Q: What is the target?

A: A TorD family molecular chaperone from Gammaproteobacteria, or possibly one domain of it. The binder is a nanobody of 126 residues. All structures and effects on binding here are a model's educated guesses, not measurements.

Q: These are the sequences, each numbered sequentially along its chain.

Target: MVAIFPLSNIDVISLFEGREVMHAPPWGSVYLDKEEVIFGDSTLRYRAFLVKQGITLDTGMREPEDQIGLILMAMSQLVENNKDIEEVKTLLREHLFPWCYRYFDLFEQHAESKSYQLLAQIARRWCQSLQQELDITAPKWPLYRYA

Starting binder: QVQLQESGGGLVAAGGSLRLSCAASGNNFVINYAGWYRQAPGKERELVASIYTEDYINYADSVKGRFTISRDNAKNTVYLAMASLKPEDTAVYYCAADAVPEGSTSYTPSDYGFYWGQGTQVTVSS

A model of the two together, with the target as the first chain:
């Protein structure tokens, strides 16, 4: 039940770039905020969480912090820094799980290859397994991005 | 610290044009994302247009085809060209931007932030 390790050895951000980004944008605020664009209020709330945790995203990228790959990097950093598991659960509950399943559905729906469809399916199952193992109930906030 | 200053607002007749400018000032920064927002009396602030990279530009449905966002990175300035103005475009227009350190190979959310200008009034007479 081990996760994502072949994918974690690859820059997750680059796996979710390209044509699929046009149809399934990989940024949380696109789903969580009514404007459906990057740098929404939810992005700024997540940035505040990262500041509180002392997270540094050392990628040289200028992506909004709520890009799914950057969220996974931040989670990894929390785990490696021996942060309280409750902070990892807060990141997941409030900043990833409320929107990521809609994102995986859109990504899979618009994937132009079987390989990308499989990527979405693997990522969804990984998040479901993690959510179950950590016993996380995510809020059911309204989502603004649809198929 | 980064400061944003809007200019170019004013009174214009319906069907007219205006060009808003948002000049960013500060030390050792680049604009990562910029947006124009507006707030009419009694309404919530809404996104009008945003630009992230030259390849990521968004417009509200109500302004598509009439407004154009652009930026001049050498001047750290963001523009909103507004054409075919309507009375419902009347609002205070705000510039907002995410600014990051120039030349940084690492990124920390606390080094620079998301900044707002003070706003400029646009009034479109009928």
């Amino acid at each position: 039940m081990v996760a994502i390790f072949p994918l974690s050895n690859i820059d997750v951000i680059s796996l979710f770039e390209g044509r699929e980004v046009m149809h399934a944008p990989p940024w949380g605020s696109v789903y969580l905020d009514k404007e459906e664009v990057i740098f929404g209020d939810s992005t700024l709330r997540y940035r505040a969480f990262l500041v509180k945790q002392g997270i540094t995203l050392d990628t040289g990228m200028r992506e909004p912090e709520d890009q799914i790959g950057l969220i996974l990097m931040a989670m990894s950093q929390l785990v490696e820094n021996n942060k309280d598991i409750e902070e990892v659960k807060t990141l997941l509950r409030e900043h990833l799980f409320p929107w990521c399943y809609r994102y995986f559905d859109l990504f899979e729906q618009h994937a132009e290859s079987k390989s990308y469809q499989l990527l979405a399916q693997i990522a969804r199952r990984w998040c479901q397994s993690l959510q179950q193992e950590l016993d996380i109930t995510a809020p059911k906030w309204p989502l603004y991005r649809y198929a | 610290q980064v400061q944003l200053q809007e200019s170019g607002g004013g009174l214009v007749a319906a069907g007219g044009s205006l060009r808003l400018s948002c000049a960013a000032s500060g030390n050792n920064f680049v604009i990562n994302y910029a947006g124009w927002y507006r707030q009419a009396p009694g309404k919530e602030r809404e996104l009008v247009a945003s630009i992230y990279t030259e390849d990521y530009i968004n417009y509200a449905d109500s302004v598509k085809g009439r407004f154009t966002i652009s930026r001049d990175n050498a001047k750290n300035t963001v523009y909103l060209a507004m054409a075919s103005l309507k009375p419902e475009d009347t609002a205070v227009y705000y510039c907002a931007a995410d600014a990051v350190p120039e030349g940084s190979t690492s990124y920390t959310p606390s080094d620079y932030g998301f900044y707002w200008g003070q706003g400029t009034q646009v009034t479109v007479s009928s």

Where is the site?

A: Mostly on target loops, around W27, from K34 to F39 and from G54 to E65, plus a helix bearing L44, R47, L50 and V51.

Q: Take the starting binder as the reference, meaning the best design so far. Suppose someone swaps D to E at position 55 and P to A at position 109. Is that a predicted upgrade?

A: No, more of a wash. Binder position 55, in CDR2, makes no lasting contact either way. In CDR3, A109 gives up proline's contact with target L50, while binder T105 settles against target G60. The L50 contact seems dispensable.

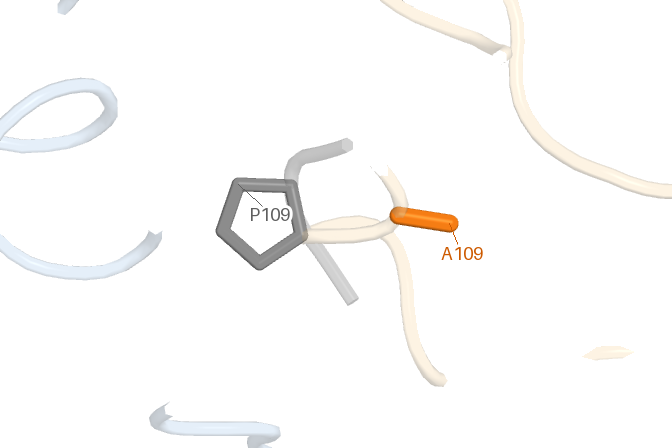
P to A at position 109, with the old binder laid onto the new pose and no target residue near enough to draw; close-ups show old side chains in gray, new in orange and the target in blue. In every panel, a dashed line is a polar contact in that particular model; the description keeps to bonds found in a majority of the models.

Q: Where does D to E at position 98 land relative to the reference?

A: Far below it in predicted binding. Binder D98, in CDR3, rests against target F39 and forms a salt bridge with R47. With glutamate, the model finds no convincing placement for the binder. The charge is unchanged, so side-chain length probably matters.

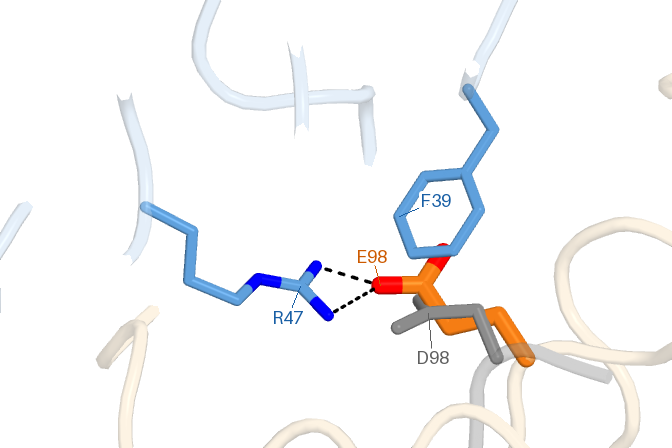
D to E at position 98, with target F39 and R47.

Q: Would F to Y at position 114 hurt predicted binding?

A: No, likely no real effect. Binder F114, in CDR3, lies against target F39 and L44. Tyrosine keeps only L44, while binder Y33 gains a hydrogen bond to the backbone of target I38. The added hydroxyl appears tolerable, but the reference stays.

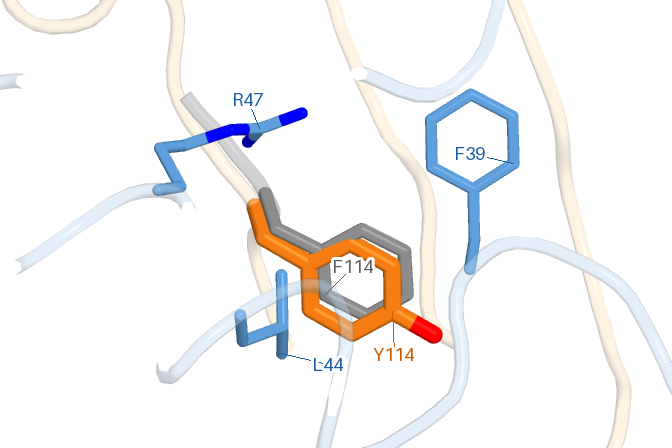
F to Y at position 114, with target F39, L44 and R47.

Q: Would D to L at position 98, with G to L at position 113, improve on the reference?

A: No, a large predicted setback, with no reliable binding mode. Leucine cannot make the salt bridge to target R47, and binder G113, which only grazes R47, gains bulk. Either could be responsible.

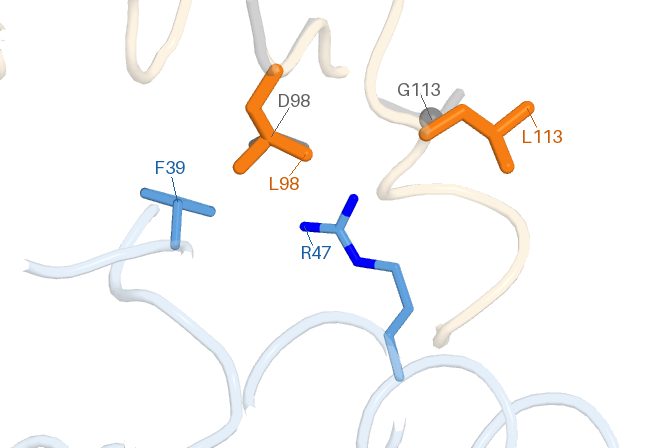
D to L at position 98 and G to L at position 113, laid onto the earlier pose, with target F39 and R47.

Q: Does Y to L at position 56, with Y to N at position 107, outperform the reference?

A: No, they are predicted to perform alike. In CDR2, Y56 leans on target W27 and I38, whereas leucine just brushes I38. In CDR3, N107 loses tyrosine's packing against target L57, keeps their backbone hydrogen bond and adds one to the E63 backbone. Binder T105 also bonds backbone to backbone with target G60. Polar gains may offset lost packing.

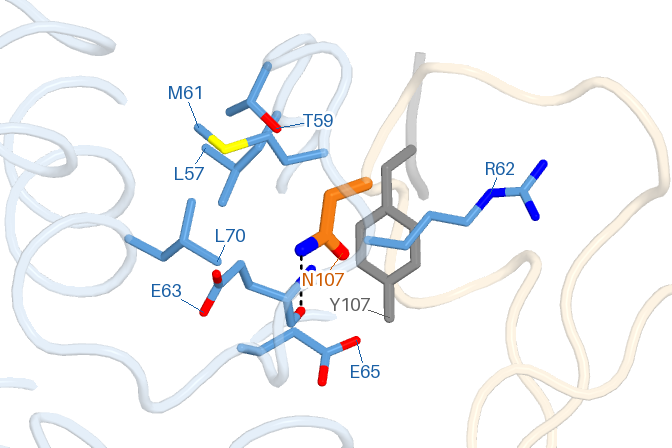
Y to N at position 107, with target residues including L57, E63 and E65.

Q: Assume S to A at position 104 and F to H at position 114. Is binding predicted to drop?

A: Yes, steeply, and the complex becomes uncertain. Binder S104, in CDR3, has no regular contact to lose. That casts suspicion on the smaller, more polar histidine beside target F39 and L44, though the replacements are not separated.

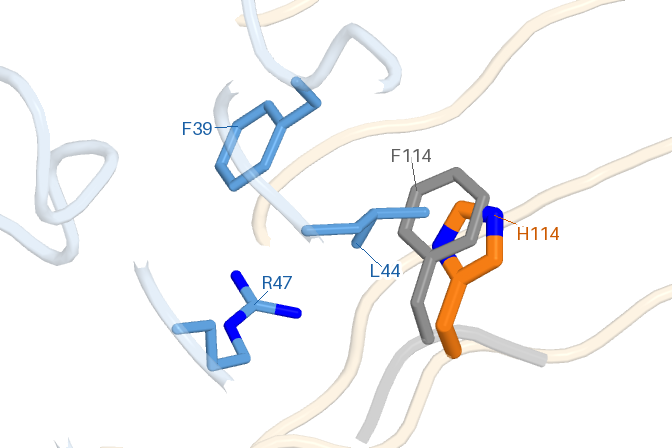
F to H at position 114, with target F39, L44 and R47.

Q: Suppose someone swaps P to R at position 101 and P to A at position 109. A predicted upgrade?

A: No, a severe downgrade, leaving no dependable pose. Losing the contact between binder P109 and target L50 is harmless in the first candidate, so R101 or the combination is the likelier cause. P101 has no consistent target contact, but its rigid ring may shape CDR3.

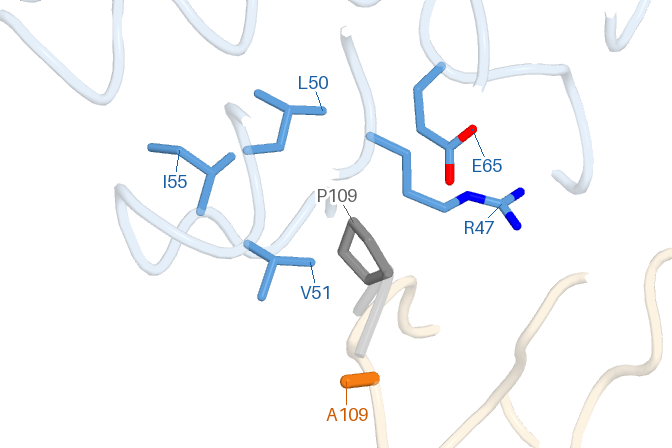
P to A at position 109, laid onto the earlier pose, with target residues including L50, V51 and I55.

Q: Where does D to R at position 98, with Y to F at position 107, land?

A: Far below the reference, as modelled, without a credible placement. Binder position 107, against target L57, loses only a hydroxyl. Position 98 turns positive where it pairs with target R47, so repulsion is a plausible explanation.

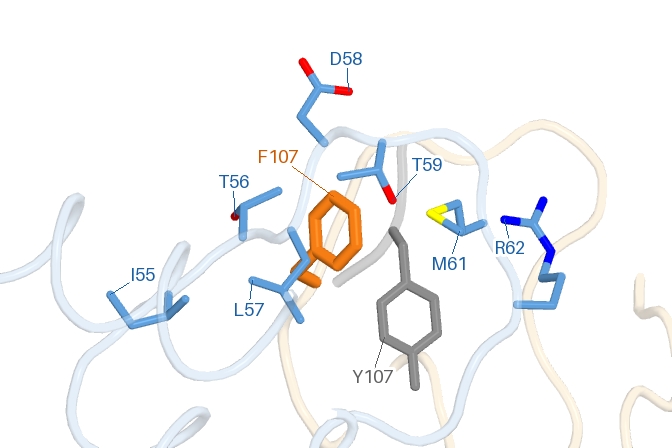
Y to F at position 107, laid onto the earlier pose, with target residues including T56, L57 and D58.

Q: Would Y to G at position 107 and F to G at position 114 hurt?

A: Yes, they are predicted to hurt badly, and the model cannot settle on a complex. The rings covering target L57, F39 and L44 disappear, and two glycines may also loosen CDR3.

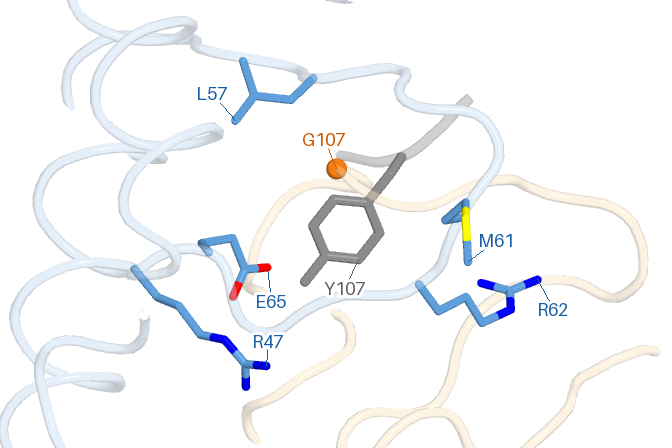
Y to G at position 107, with target residues including R47, L57 and E65.

Q: Would V to I at position 30, with Y to R at position 107, improve on the reference?

A: Yes, a predicted improvement, and this candidate becomes the reference. Binder position 30, in CDR1, has no stable contact before or after. R107 keeps the backbone bond with target L57 and trades packing there for a salt bridge with E65, despite the like charge of target R47 nearby. Binder T105 gains a backbone bond with target G60, while binder Y56 leaves target W27. The salt bridge is an appealing explanation, but neither replacement is tested alone.

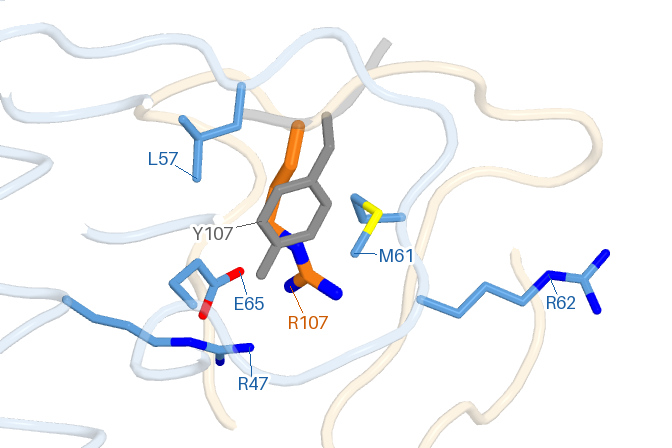
Y to R at position 107, with target residues including R47, L57 and E65.

Q: Does T to A at position 105, with F to Y at position 114, outperform this new reference?

A: No, it is predicted to underperform by a wide margin. Binder T105 makes backbone hydrogen bonds with target T59 and G60 and nestles against G60; alanine hardly reaches either. Y114 keeps both target F39 and L44, and is neutral alone in the starting binder. This points to threonine, whose branched side chain may hold the backbone in position.

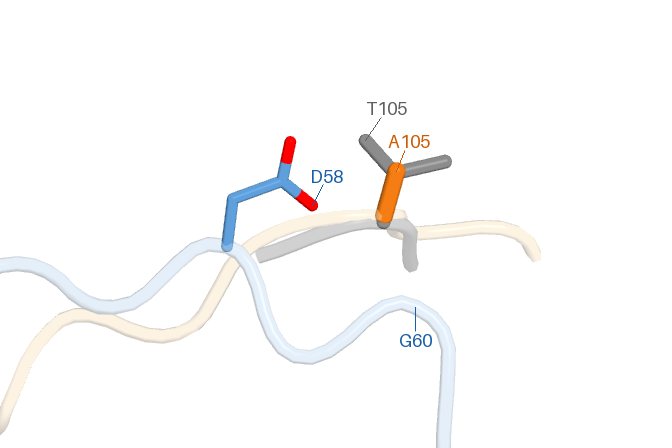
T to A at position 105, with target D58 and G60.

Q: Assume S to A at position 104 and R to S at position 107. Is binding predicted to drop?

A: Yes, it is. Binder position 104 remains without a firm contact. S107 keeps the backbone bond with target L57 but loses the E65 salt bridge. Escaping target R47's charge and restoring binder Y56 against target W27 apparently do not compensate.

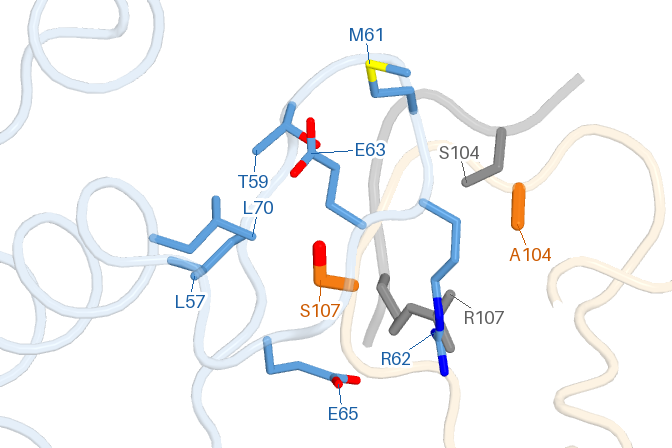
R to S at position 107 and S to A at position 104, with target residues including L57, E63 and E65.

Q: Suppose someone swaps Y to W at position 52. A predicted upgrade?

A: Yes, an upgrade, and the reference now takes on W52. In CDR2, Y52 contacts target I38 and F39 and hydrogen-bonds to the R62 backbone. Tryptophan instead spans W27, I38 and E63, and binder Y56 regains target W27. The broader ring seems worth more than the lost hydrogen bond.

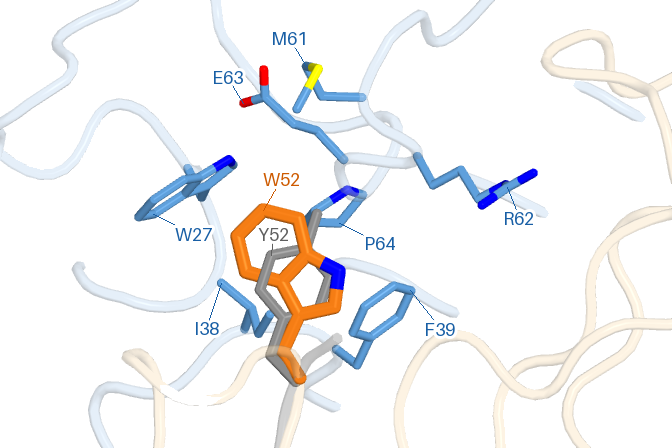
Y to W at position 52, with target residues including W27, I38, F39 and E63.

Q: Where does D to N at position 98, with S to D at position 104, land?

A: Far below the reference, with no trustworthy predicted pose. Asparagine keeps aspartate's size but lacks the charge for target R47. Binder S104 only skims target R62, though a new charge there could also contribute.

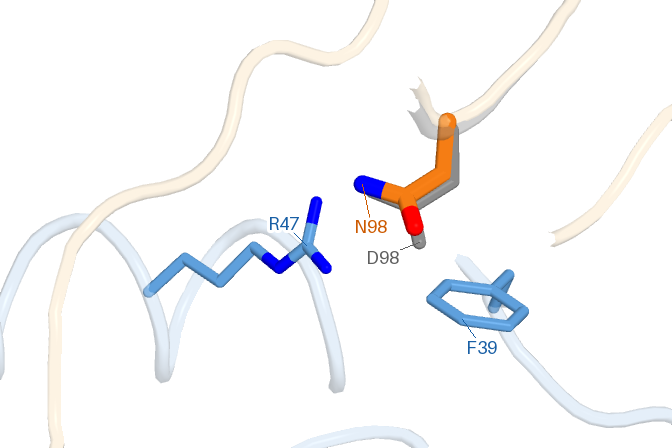
D to N at position 98, laid onto the earlier pose, with target F39 and R47.

Q: Would Y to S at position 56 and S to G at position 106 hurt?

A: Yes, they are predicted to hurt greatly. Binder position 56 loses target W27 and I38, and position 106, in CDR3, loses its faint touch on L57 and D58. The binder shifts, parting its W52 from target E63 and its P109 from target I55. Lost packing, added flexibility or both may explain it.

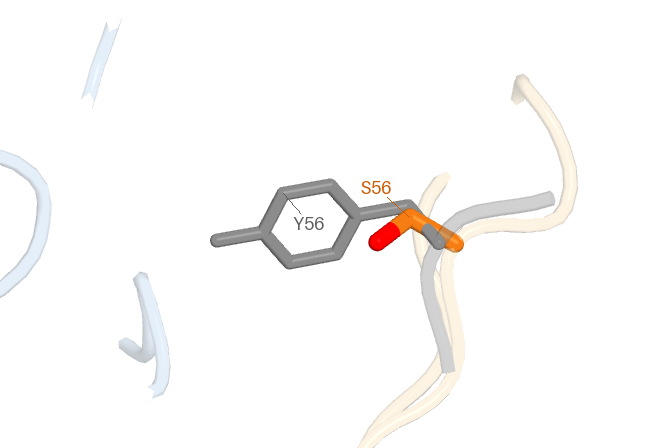
Y to S at position 56, with the old binder laid onto the new pose and no target residue near enough to draw.

Q: Which design is best overall?

A: The one with V to I at position 30, Y to W at position 52 and Y to R at position 107. Its predicted binding is far better than the start's, with a confidently modelled interface.

Final binder: QVQLQESGGGLVAAGGSLRLSCAASGNNFIINYAGWYRQAPGKERELVASIWTEDYINYADSVKGRFTISRDNAKNTVYLAMASLKPEDTAVYYCAADAVPEGSTSRTPSDYGFYWGQGTQVTVSS

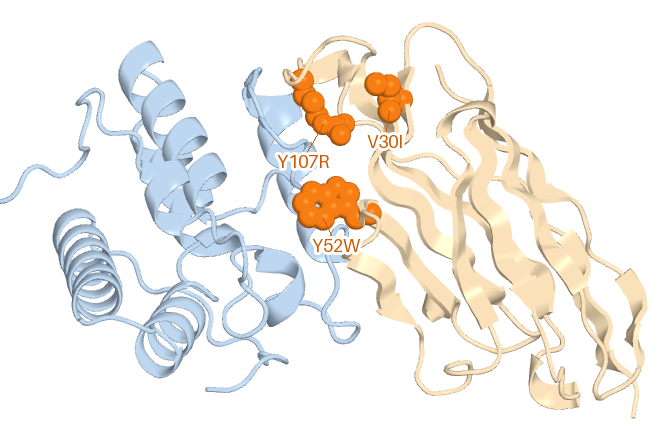
The final complex, with the target pale blue, the binder pale orange and the changed side chains as orange spheres.

Q: What does this target want from a binder?

A: The predictions favor a short acid at binder position 98 for target R47, arginine at 107 for E65, and threonine at 105 along D58 to G60. They favor tryptophan at 52 over target W27 and I38, a sizeable hydrophobic side chain beside it at 56, and phenylalanine or tyrosine at 114 by F39 and L44.

Other modelled contacts go untested: binder N32 and V100 with target R62, Y33 with I38 and F39, and Y112 with R47, L50 and V51. So do those of framework E44 with target K34, and of binder L47 and N58 with target V37.

The predictions argue against lengthening D98. On evidence from paired replacements, they also discourage removing its charge, trimming T105 or R107, putting arginine at 101, or exchanging the rings at 56 and 114 for small side chains.